Changing a minibinder against a CGCGG family RiPP protein

The target is a CGCGG family rSAM-modified RiPP protein from Haloprofundus.

Target sequence: MTSVTHDEVESITDRVHHNSWSANLEKPQHAADRELVVAQAKDAVEHTASDHHVNLVTHGDHGHPETYLFAELEAAFGNDATWEYVEQCGCGGHVTRVHVQ

Starting binder sequence: SFLKKVIRELKRIMKITDYKEFAREMRDLLFEVQEKDEELEELVDKIESKFWSIERRYKKQGKSDEEIMKALKKEYPKGFEKILKKLAELENQ

The predicted pose of the binder on its target:
Amino acid sequence: MTSVTHDEVESITDRVHHNSWSANLEKPQHAADRELVVAQAKDAVEHTASDHHVNLVTHGDHGHPETYLFAELEAAFGNDATWEYVEQCGCGGHVTRVHVQ
Amino acid sequence: SFLKKVIRELKRIMKITDYKEFAREMRDLLFEVQEKDEELEELVDKIESKFWSIERRYKKQGKSDEEIMKALKKEYPKGFEKILKKLAELENQ
């Protein structure tokens, strides 16, 4: 397998998580690039084991994730995961919890 | 060593006086720790759940960001005790 991808987005994690965990999508590079947030959110869900969840902590500069992220999650995982908005944390990030089935 | 990095970063972050910056830096550190090991990930999840609960409770009571940060700074060293112990064990293997 080559290291090149169509969008050349670096994975947010190097392992499949068999626990509940959080994906850090509020780094400076995420503030500058909403498309990166979406790509790495999908990557985080793909690296979450069945019957576990990931908290997608998205950068506050992109506003509420319902406006841009939820449609992408539906398109990619509509039958394989469910999600809910949790809250905006003190760090400024928005938390979406994705439960992988 | 990663243990020494975590100790150094925790000390630095505890000196931050802006709440949003403090919360962001602490979460960045915890998210890096979670990636190292599944037991560390469980410990991080417990810390995050507890500290999020504190933030939610204090905000509901009308507490200021400074009051919330003071409460979190009291609790974070306690939460890190198990993390530091586990990191030391991993580095001795």

All structures and outcomes here are computed rather than measured, with each shift in binding reflecting how a structure prediction model scores that variant's interface.

The first round puts phenylalanine in place of Glu55, on the binder's third helix, and is predicted to impair binding. The glutamate only grazes the target's Gly90, a loop residue. The phenylalanine ring rests against that glycine, and the binder's Trp52 picks up contact with the target's Cys89. These added contacts do not explain the setback, and they show that more touching need not mean a better design. The starting design remains the current lead.

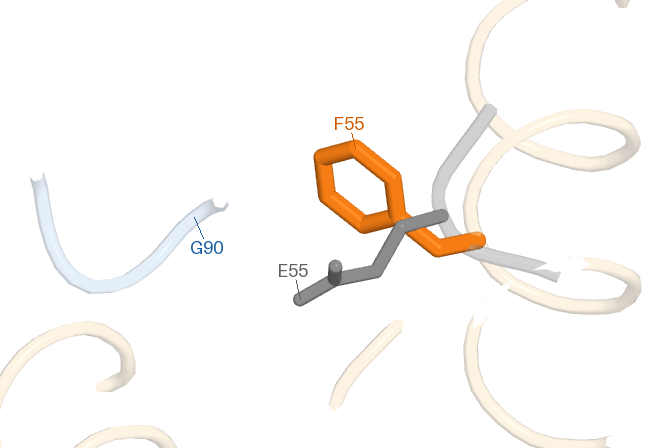
Phenylalanine in place of the binder's Glu55 beside the target's Gly90, with the old side chain gray, the new one orange and the target blue. Only one of the repeated predictions is pictured each time, with dashes for its possible hydrogen bonds; the text counts only contacts that most of the models share.

Aspartate in place of Glu38, on the same binder helix, is inferior by the score. Both residues make a backbone hydrogen bond to the target's Asn19, and the aspartate adds a salt bridge, a pairing of opposite charges, with the target's Arg15. That looks like a gain, so the contacts again leave the result unexplained. Glu38 stays.

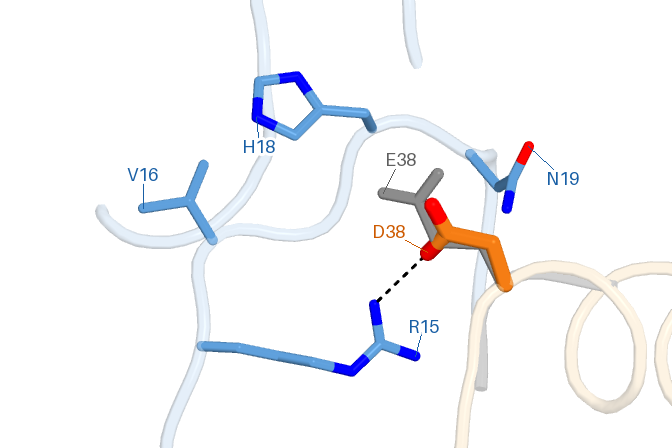
Aspartate in place of the binder's Glu38, with the target's Arg15, Val16, His18 and Asn19.

On the binder's second helix, leucine in place of Tyr19 is expected to reduce affinity. The tyrosine lies against the target's Gly90, whereas the leucine finds no lasting contact with the target. Glycine has no side chain and leaves its backbone open to a broad ring, and leucine is probably too short to cover it from here. The change is dropped.

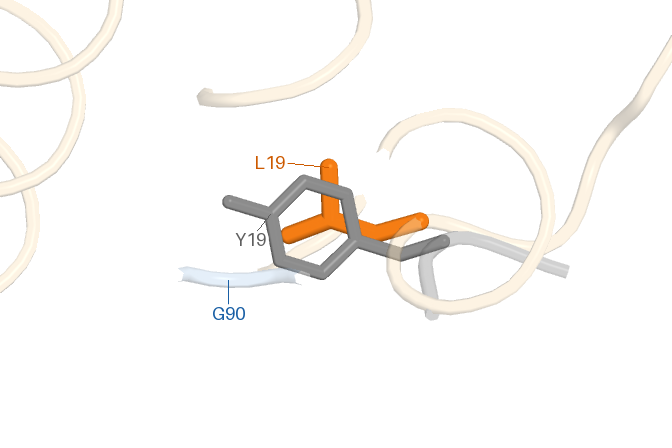
Leucine in place of the binder's Tyr19, near the target's Gly90.

With lysine in place of Phe31, also on the second helix, the design is expected to be a weaker binder. The phenylalanine sits across the target's strand residues Ser22, Asn24 and Val57. Lysine keeps the first two but loses the valine, and the binder's Gln34 comes away from the target's Trp21. New contacts elsewhere, including a salt bridge from the binder's Arg27 to the target's Glu26, do not compensate. A flexible, charged chain seems a poor substitute for a ring over this partly nonpolar patch, and Phe31 is retained.

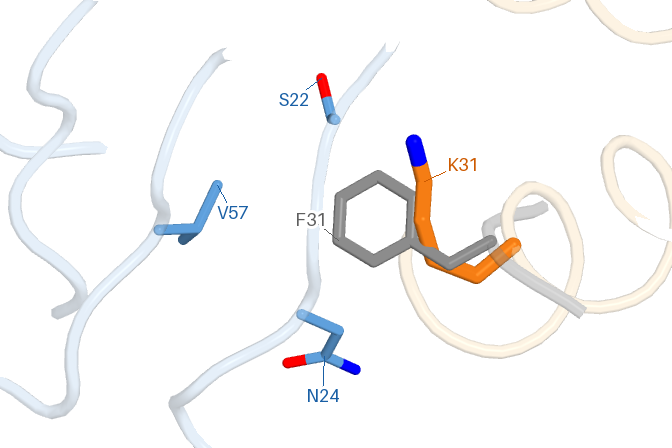
Lysine in place of the binder's Phe31, with the target's Ser22, Asn24 and Val57.

Asparagine in place of Asp28, on the binder's second helix, leaves predicted binding about the same. Either side chain forms a hydrogen bond with the target's Asn24. The two are close in shape and their partner is neutral, which suggests that the negative charge contributes little. The current lead keeps its aspartate.

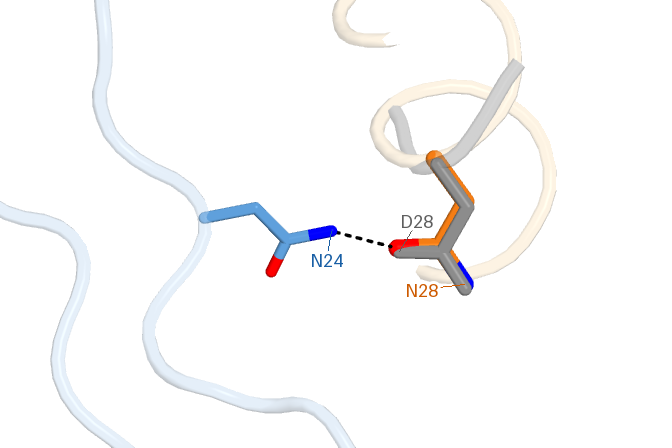
Asparagine in place of the binder's Asp28, next to the target's Asn24.

The next round tries lysine in place of Glu41, on the binder's third helix, and is predicted to diminish binding sharply. The glutamate forms a salt bridge with the target's Arg15, hydrogen bonds to its His17, and nestles against its His17, Asn19 and Trp21. The lysine variant cannot be placed on the target with confidence, so its contacts are unknown. A likely cause is that reversing the charge turns attraction to Arg15 into repulsion. The lysine is not kept.

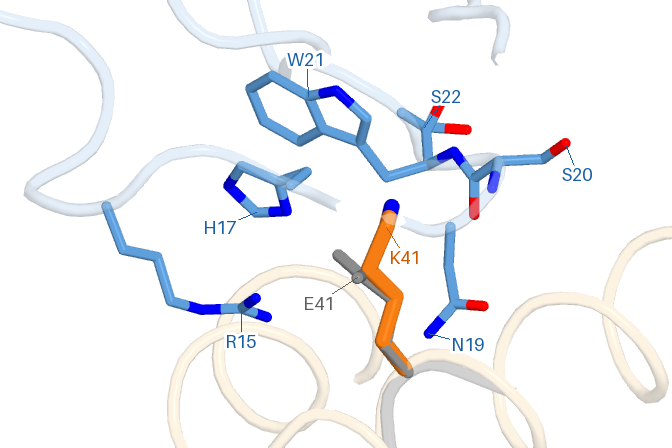
Lysine in place of the binder's Glu41, overlaid on the earlier design's pose, with target residues including Arg15, His17, Asn19 and Trp21.

Asparagine in place of the same Glu41 is roughly level with the current lead by the score. It gives up the salt bridge and the contact with the target's Trp21, but it hydrogen bonds to the target's Arg15, His17 and Ser20 backbone while still touching Asn19. Read together, the two changes suggest that this position can do without a negative charge, provided the side chain suits the surrounding hydrogen bond partners. With no gain on offer, Glu41 remains.

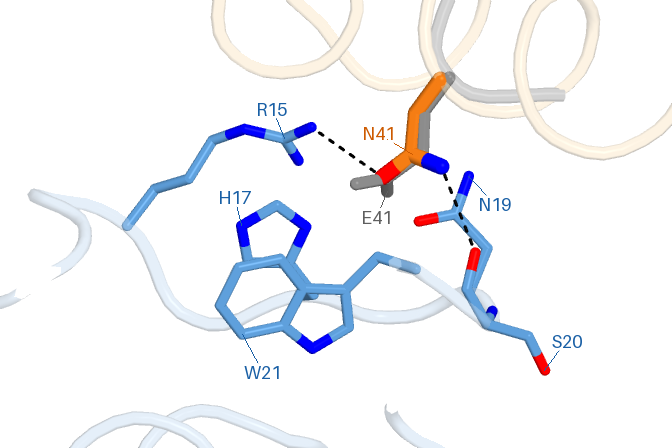
Asparagine in place of the binder's Glu41, among the target's Arg15, His17, Asn19, Ser20 and Trp21.

One turn along the binder's third helix, lysine in place of Asp45 makes little difference to expected affinity. The aspartate just brushes the target's Ser20, and the longer lysine leans on it. Hydrogen bonds also appear from the binder's Glu48 to the target's Ser22 and from the binder's Glu55 to the target's Gly90 backbone. This charge reversal may be tolerated because Asp45 has no salt bridge to lose. It is not carried forward.

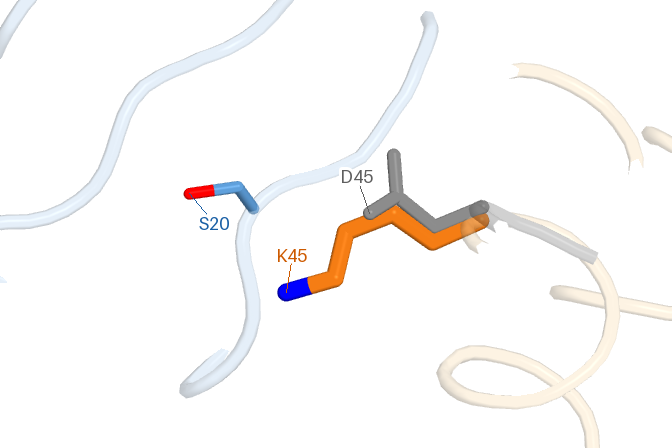
Lysine in place of the binder's Asp45, beside the target's Ser20.

Isoleucine in place of Trp52, further along that helix, is predicted to improve binding. The tryptophan lies on the target's strand residues Val86 and Glu87, and the isoleucine keeps both while also reaching Cys89. Elsewhere, the binder's Arg24, Phe31 and Asp45 gain contact with the target's Cys91, Ala23 and Ser20, respectively. In exchange, the binder's Arg27 leaves the target's Cys89, and its Asp28 and Gln34 lose hydrogen bonds to the target's Asn24 and Arg15. One reading is that a more compact nonpolar side chain lets both helices settle better against the strands. This variant becomes the current lead.

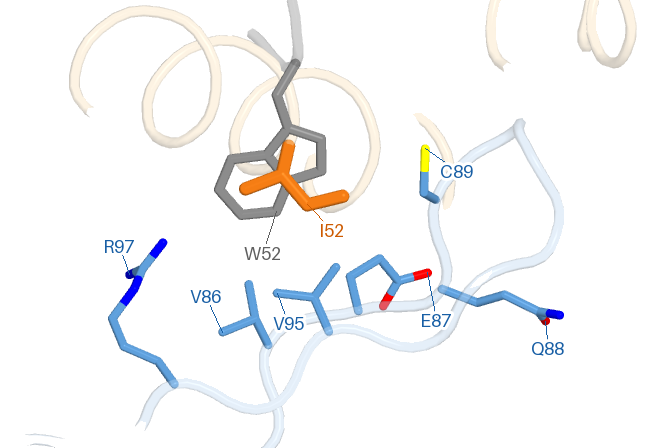
Isoleucine in place of the binder's Trp52, with target residues including Val86, Glu87, Cys89 and Val95.

Alanine in place of Asn92, on the binder's fourth helix near the end of the chain, has no clear effect on predicted binding. Neither residue holds a contact with the target, so there is apparently little to gain or lose here. Asn92 is left as it is.

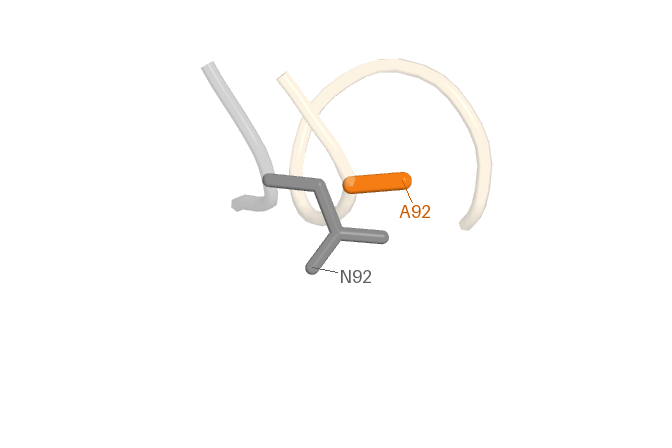
Alanine in place of the binder's Asn92, with no target residue near enough to be drawn.

Back on the binder's second helix, tryptophan in place of Phe31 is far inferior by the score. Both rings touch the target's Ser22, Ala23, Asn24 and Val57, so the differences in contact lie elsewhere. The binder's Ala23, Arg24 and Asp45 lose their packing against the target's Gly90, Glu26 and Ser20, while its Asp28, Gln34 and Glu35 gain hydrogen bonds. The larger ring may shift the binder into a poorer overall fit. Along with the lysine result, this suggests that both size and nonpolar character matter here. Phenylalanine keeps its place.

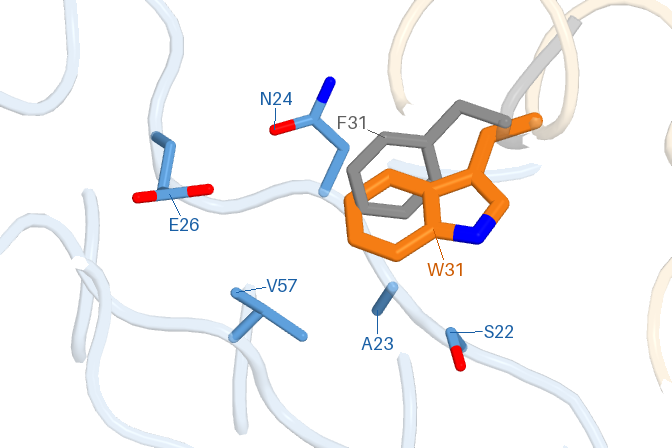
Tryptophan in place of the binder's Phe31, with the target's Ser22, Ala23, Asn24, Glu26 and Val57.

Glutamine in place of Glu48, on the binder's third helix, is expected to reduce affinity greatly. Each hydrogen bonds to the target's Ser22, so the local contact does not account for the drop. Further off, the binder's Arg24 loses its salt bridge and packing with the target's Glu26, which pairs with the binder's Arg27 instead, and the binder's Ile52 slips off the target's Val86. Removing the charge may disturb the seating of the whole binder, even though the side chain hardly alters in shape. The current lead keeps Glu48.

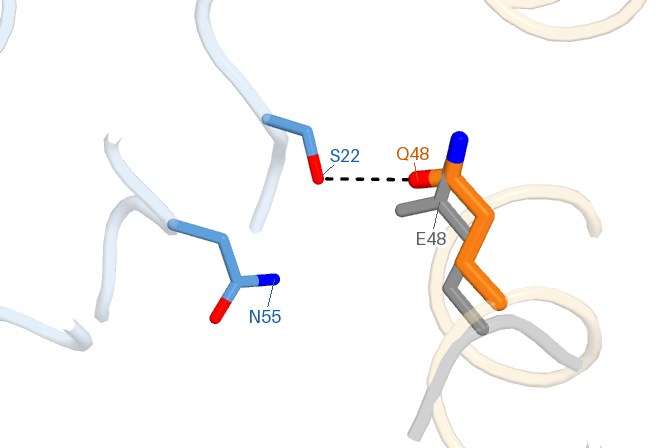
Glutamine in place of the binder's Glu48, near the target's Ser22 and Asn55.

At the neighboring binder position, aspartate in place of Ser49 is predicted to boost binding. The serine hydrogen bonds to Arg97, on a target strand, and the aspartate turns that link into a salt bridge. A carboxylate complements arginine's positive tip in both charge and geometry, which plausibly explains the gain. The binder's Glu41 also adds a hydrogen bond to the target's Asn19, while its Arg24 loses packing against the target's Glu26. The current lead now carries both Ile52 and Asp49.

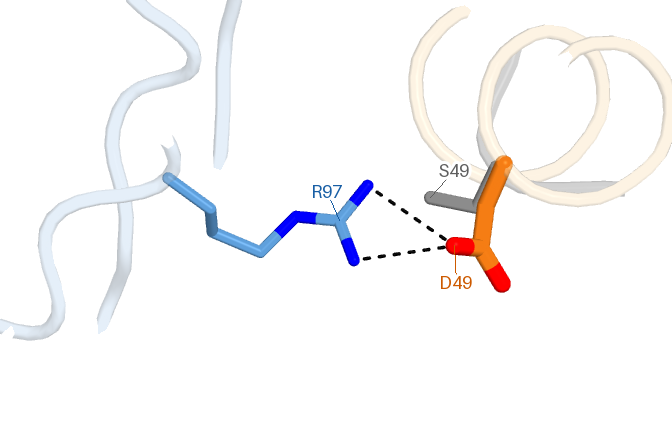
Aspartate in place of the binder's Ser49, beside the target's Arg97.

Predicted affinity holds steady with asparagine in place of Glu42, earlier in the binder's third helix. Both residues hydrogen bond to the backbone of the target's Ser20, and the asparagine also touches and hydrogen bonds to the target's Asn19. A new hydrogen bond between proteins often just replaces one to water, which may be why this one brings no benefit. The change is set aside.

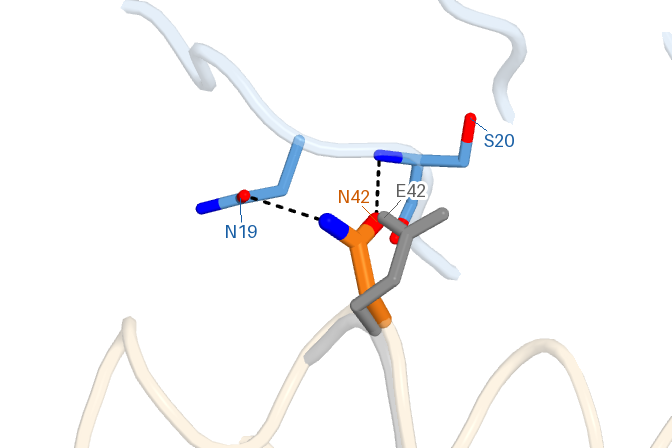
Asparagine in place of the binder's Glu42, with the target's Asn19 and Ser20.

Arginine in place of Tyr19, on the second helix, is expected to make a weaker binder. It only skims the target's Gly90, where the tyrosine rests, and the binder's Arg27 loses contact with the target's Cys91. Leucine offers nonpolar character and arginine offers length, yet neither preserves the packing, which points to the flat ring as the useful feature. Tyr19 stays.

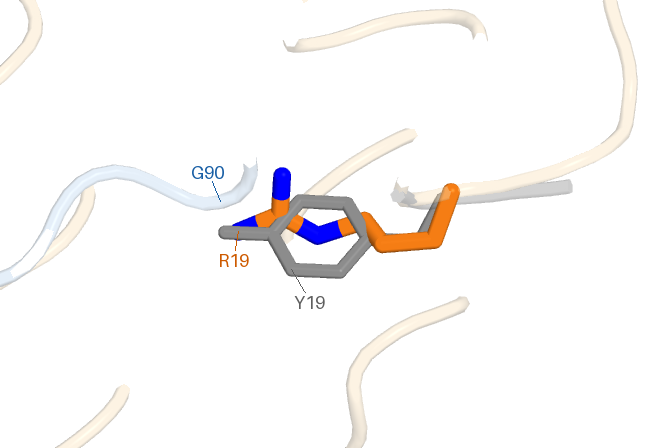
Arginine in place of the binder's Tyr19, near the target's Gly90.

Leucine in place of Glu38, on the binder's third helix, comes out about even by the score. In the current lead, the glutamate has a salt bridge with the target's Arg15 and a backbone hydrogen bond to its Asn19. Leucine simply lies against Arg15. The binder's Arg56 also loses a hydrogen bond to the target's Val86 backbone, and its Lys59 loses a salt bridge with the target's Glu87. Packing on the arginine may offset these losses. Since the earlier aspartate forms the Arg15 salt bridge and still fares worse, that bridge does not seem decisive at this position. Glu38 is retained.

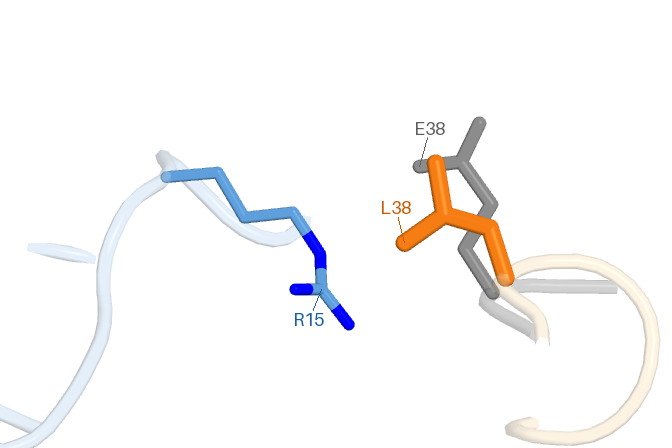
Leucine in place of the binder's Glu38, next to the target's Arg15.

Putting arginine in place of the binder's Ile52 is predicted to impair binding severely. Isoleucine covers the target's Val86, Glu87 and Cys89. Arginine holds on to Glu87 alone, forming a salt bridge with it, and brings its positive charge close to the target's Arg97. Some contacts appear elsewhere, but others vanish, including that of the binder's Phe31 with the target's Ala23. Lost nonpolar packing and repulsion from Arg97 probably outweigh the new salt bridge. Ile52 remains in the current lead.

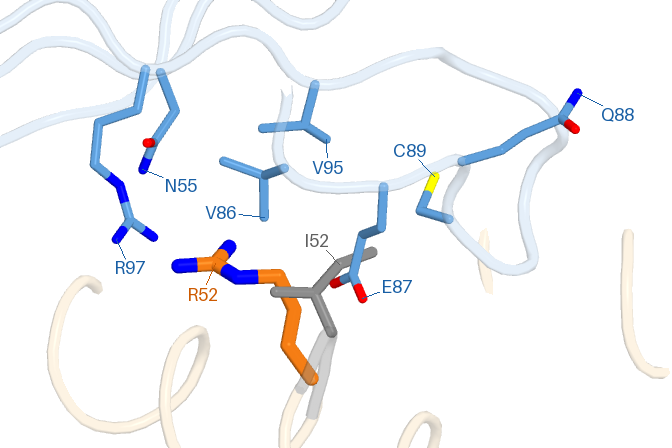
Arginine in place of the binder's Ile52, with target residues including Val86, Glu87, Cys89 and Arg97.

Serine in place of Ala23, on the binder's second helix, leaves expected affinity essentially unchanged. Both small side chains tuck against the target's Gly90 and Cys91, and the added hydroxyl shows no new hydrogen bond to the target. The binder's Glu41 loses its hydrogen bond to the target's Asn19 at little apparent cost. The alanine is kept.

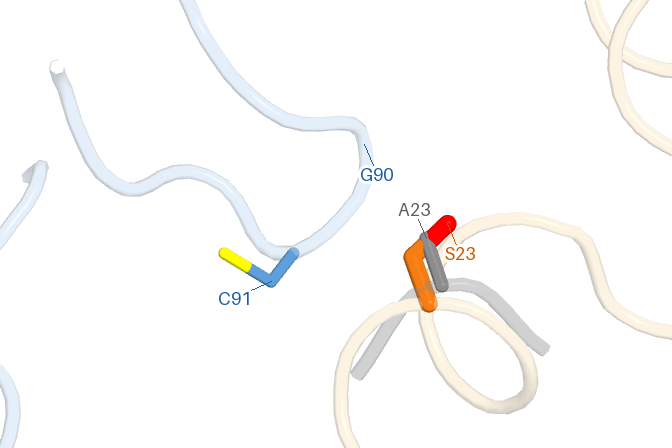
Serine in place of the binder's Ala23, with the target's Gly90 and Cys91.

The best design overall carries isoleucine in place of Trp52 and aspartate in place of Ser49. It is far superior to the starting design by the score, and its interface is predicted with confidence.

Final binder sequence: SFLKKVIRELKRIMKITDYKEFAREMRDLLFEVQEKDEELEELVDKIEDKFISIERRYKKQGKSDEEIMKALKKEYPKGFEKILKKLAELENQ

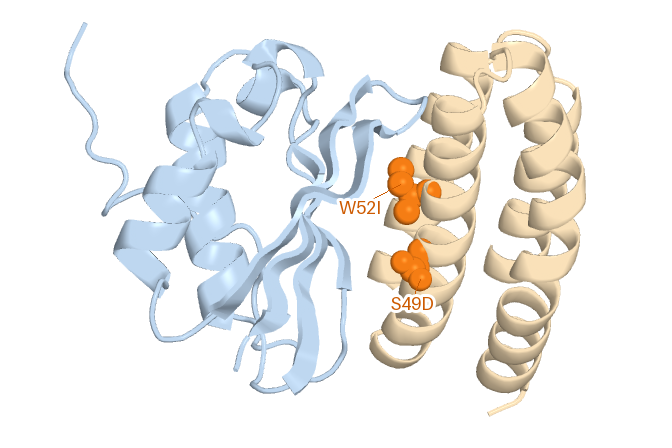
The whole final complex, with the target pale blue, the binder pale orange and the changed side chains, Asp49 and Ile52, as orange spheres.

For this target, the predictions favor a binder that lays two helices across the strands and adjoining loops, with nonpolar side chains of well-matched size. At binder position 52, compact isoleucine is preferred to tryptophan or arginine against the target's Val86, Glu87 and Cys89. Position 31 favors phenylalanine over the target's Ser22, Ala23, Asn24 and Val57, and position 19 favors tyrosine on the target's Gly90. Beside that same loop, alanine and serine serve about equally at binder position 23.

The favored polar contacts come largely from acidic residues on the binder's third helix. Aspartate at 49 pairs with the target's Arg97, and glutamate at 48, facing the target's Ser22, is strongly preferred to glutamine. Position 41 takes glutamate or asparagine beside the target's Arg15 and His17, while position 38 accepts glutamate or leucine but disfavors aspartate. The single changes tried at binder positions 28, 42, 45 and 92 matter little.

The predictions argue against positive charge at binder positions 41 and 52, near the target's arginines, against lysine or a bulkier ring at 31, against giving up the ring at 19, and against phenylalanine at 55. They also caution against judging a change by one added contact, since a new salt bridge or hydrogen bond can accompany a poorer predicted fit across the interface.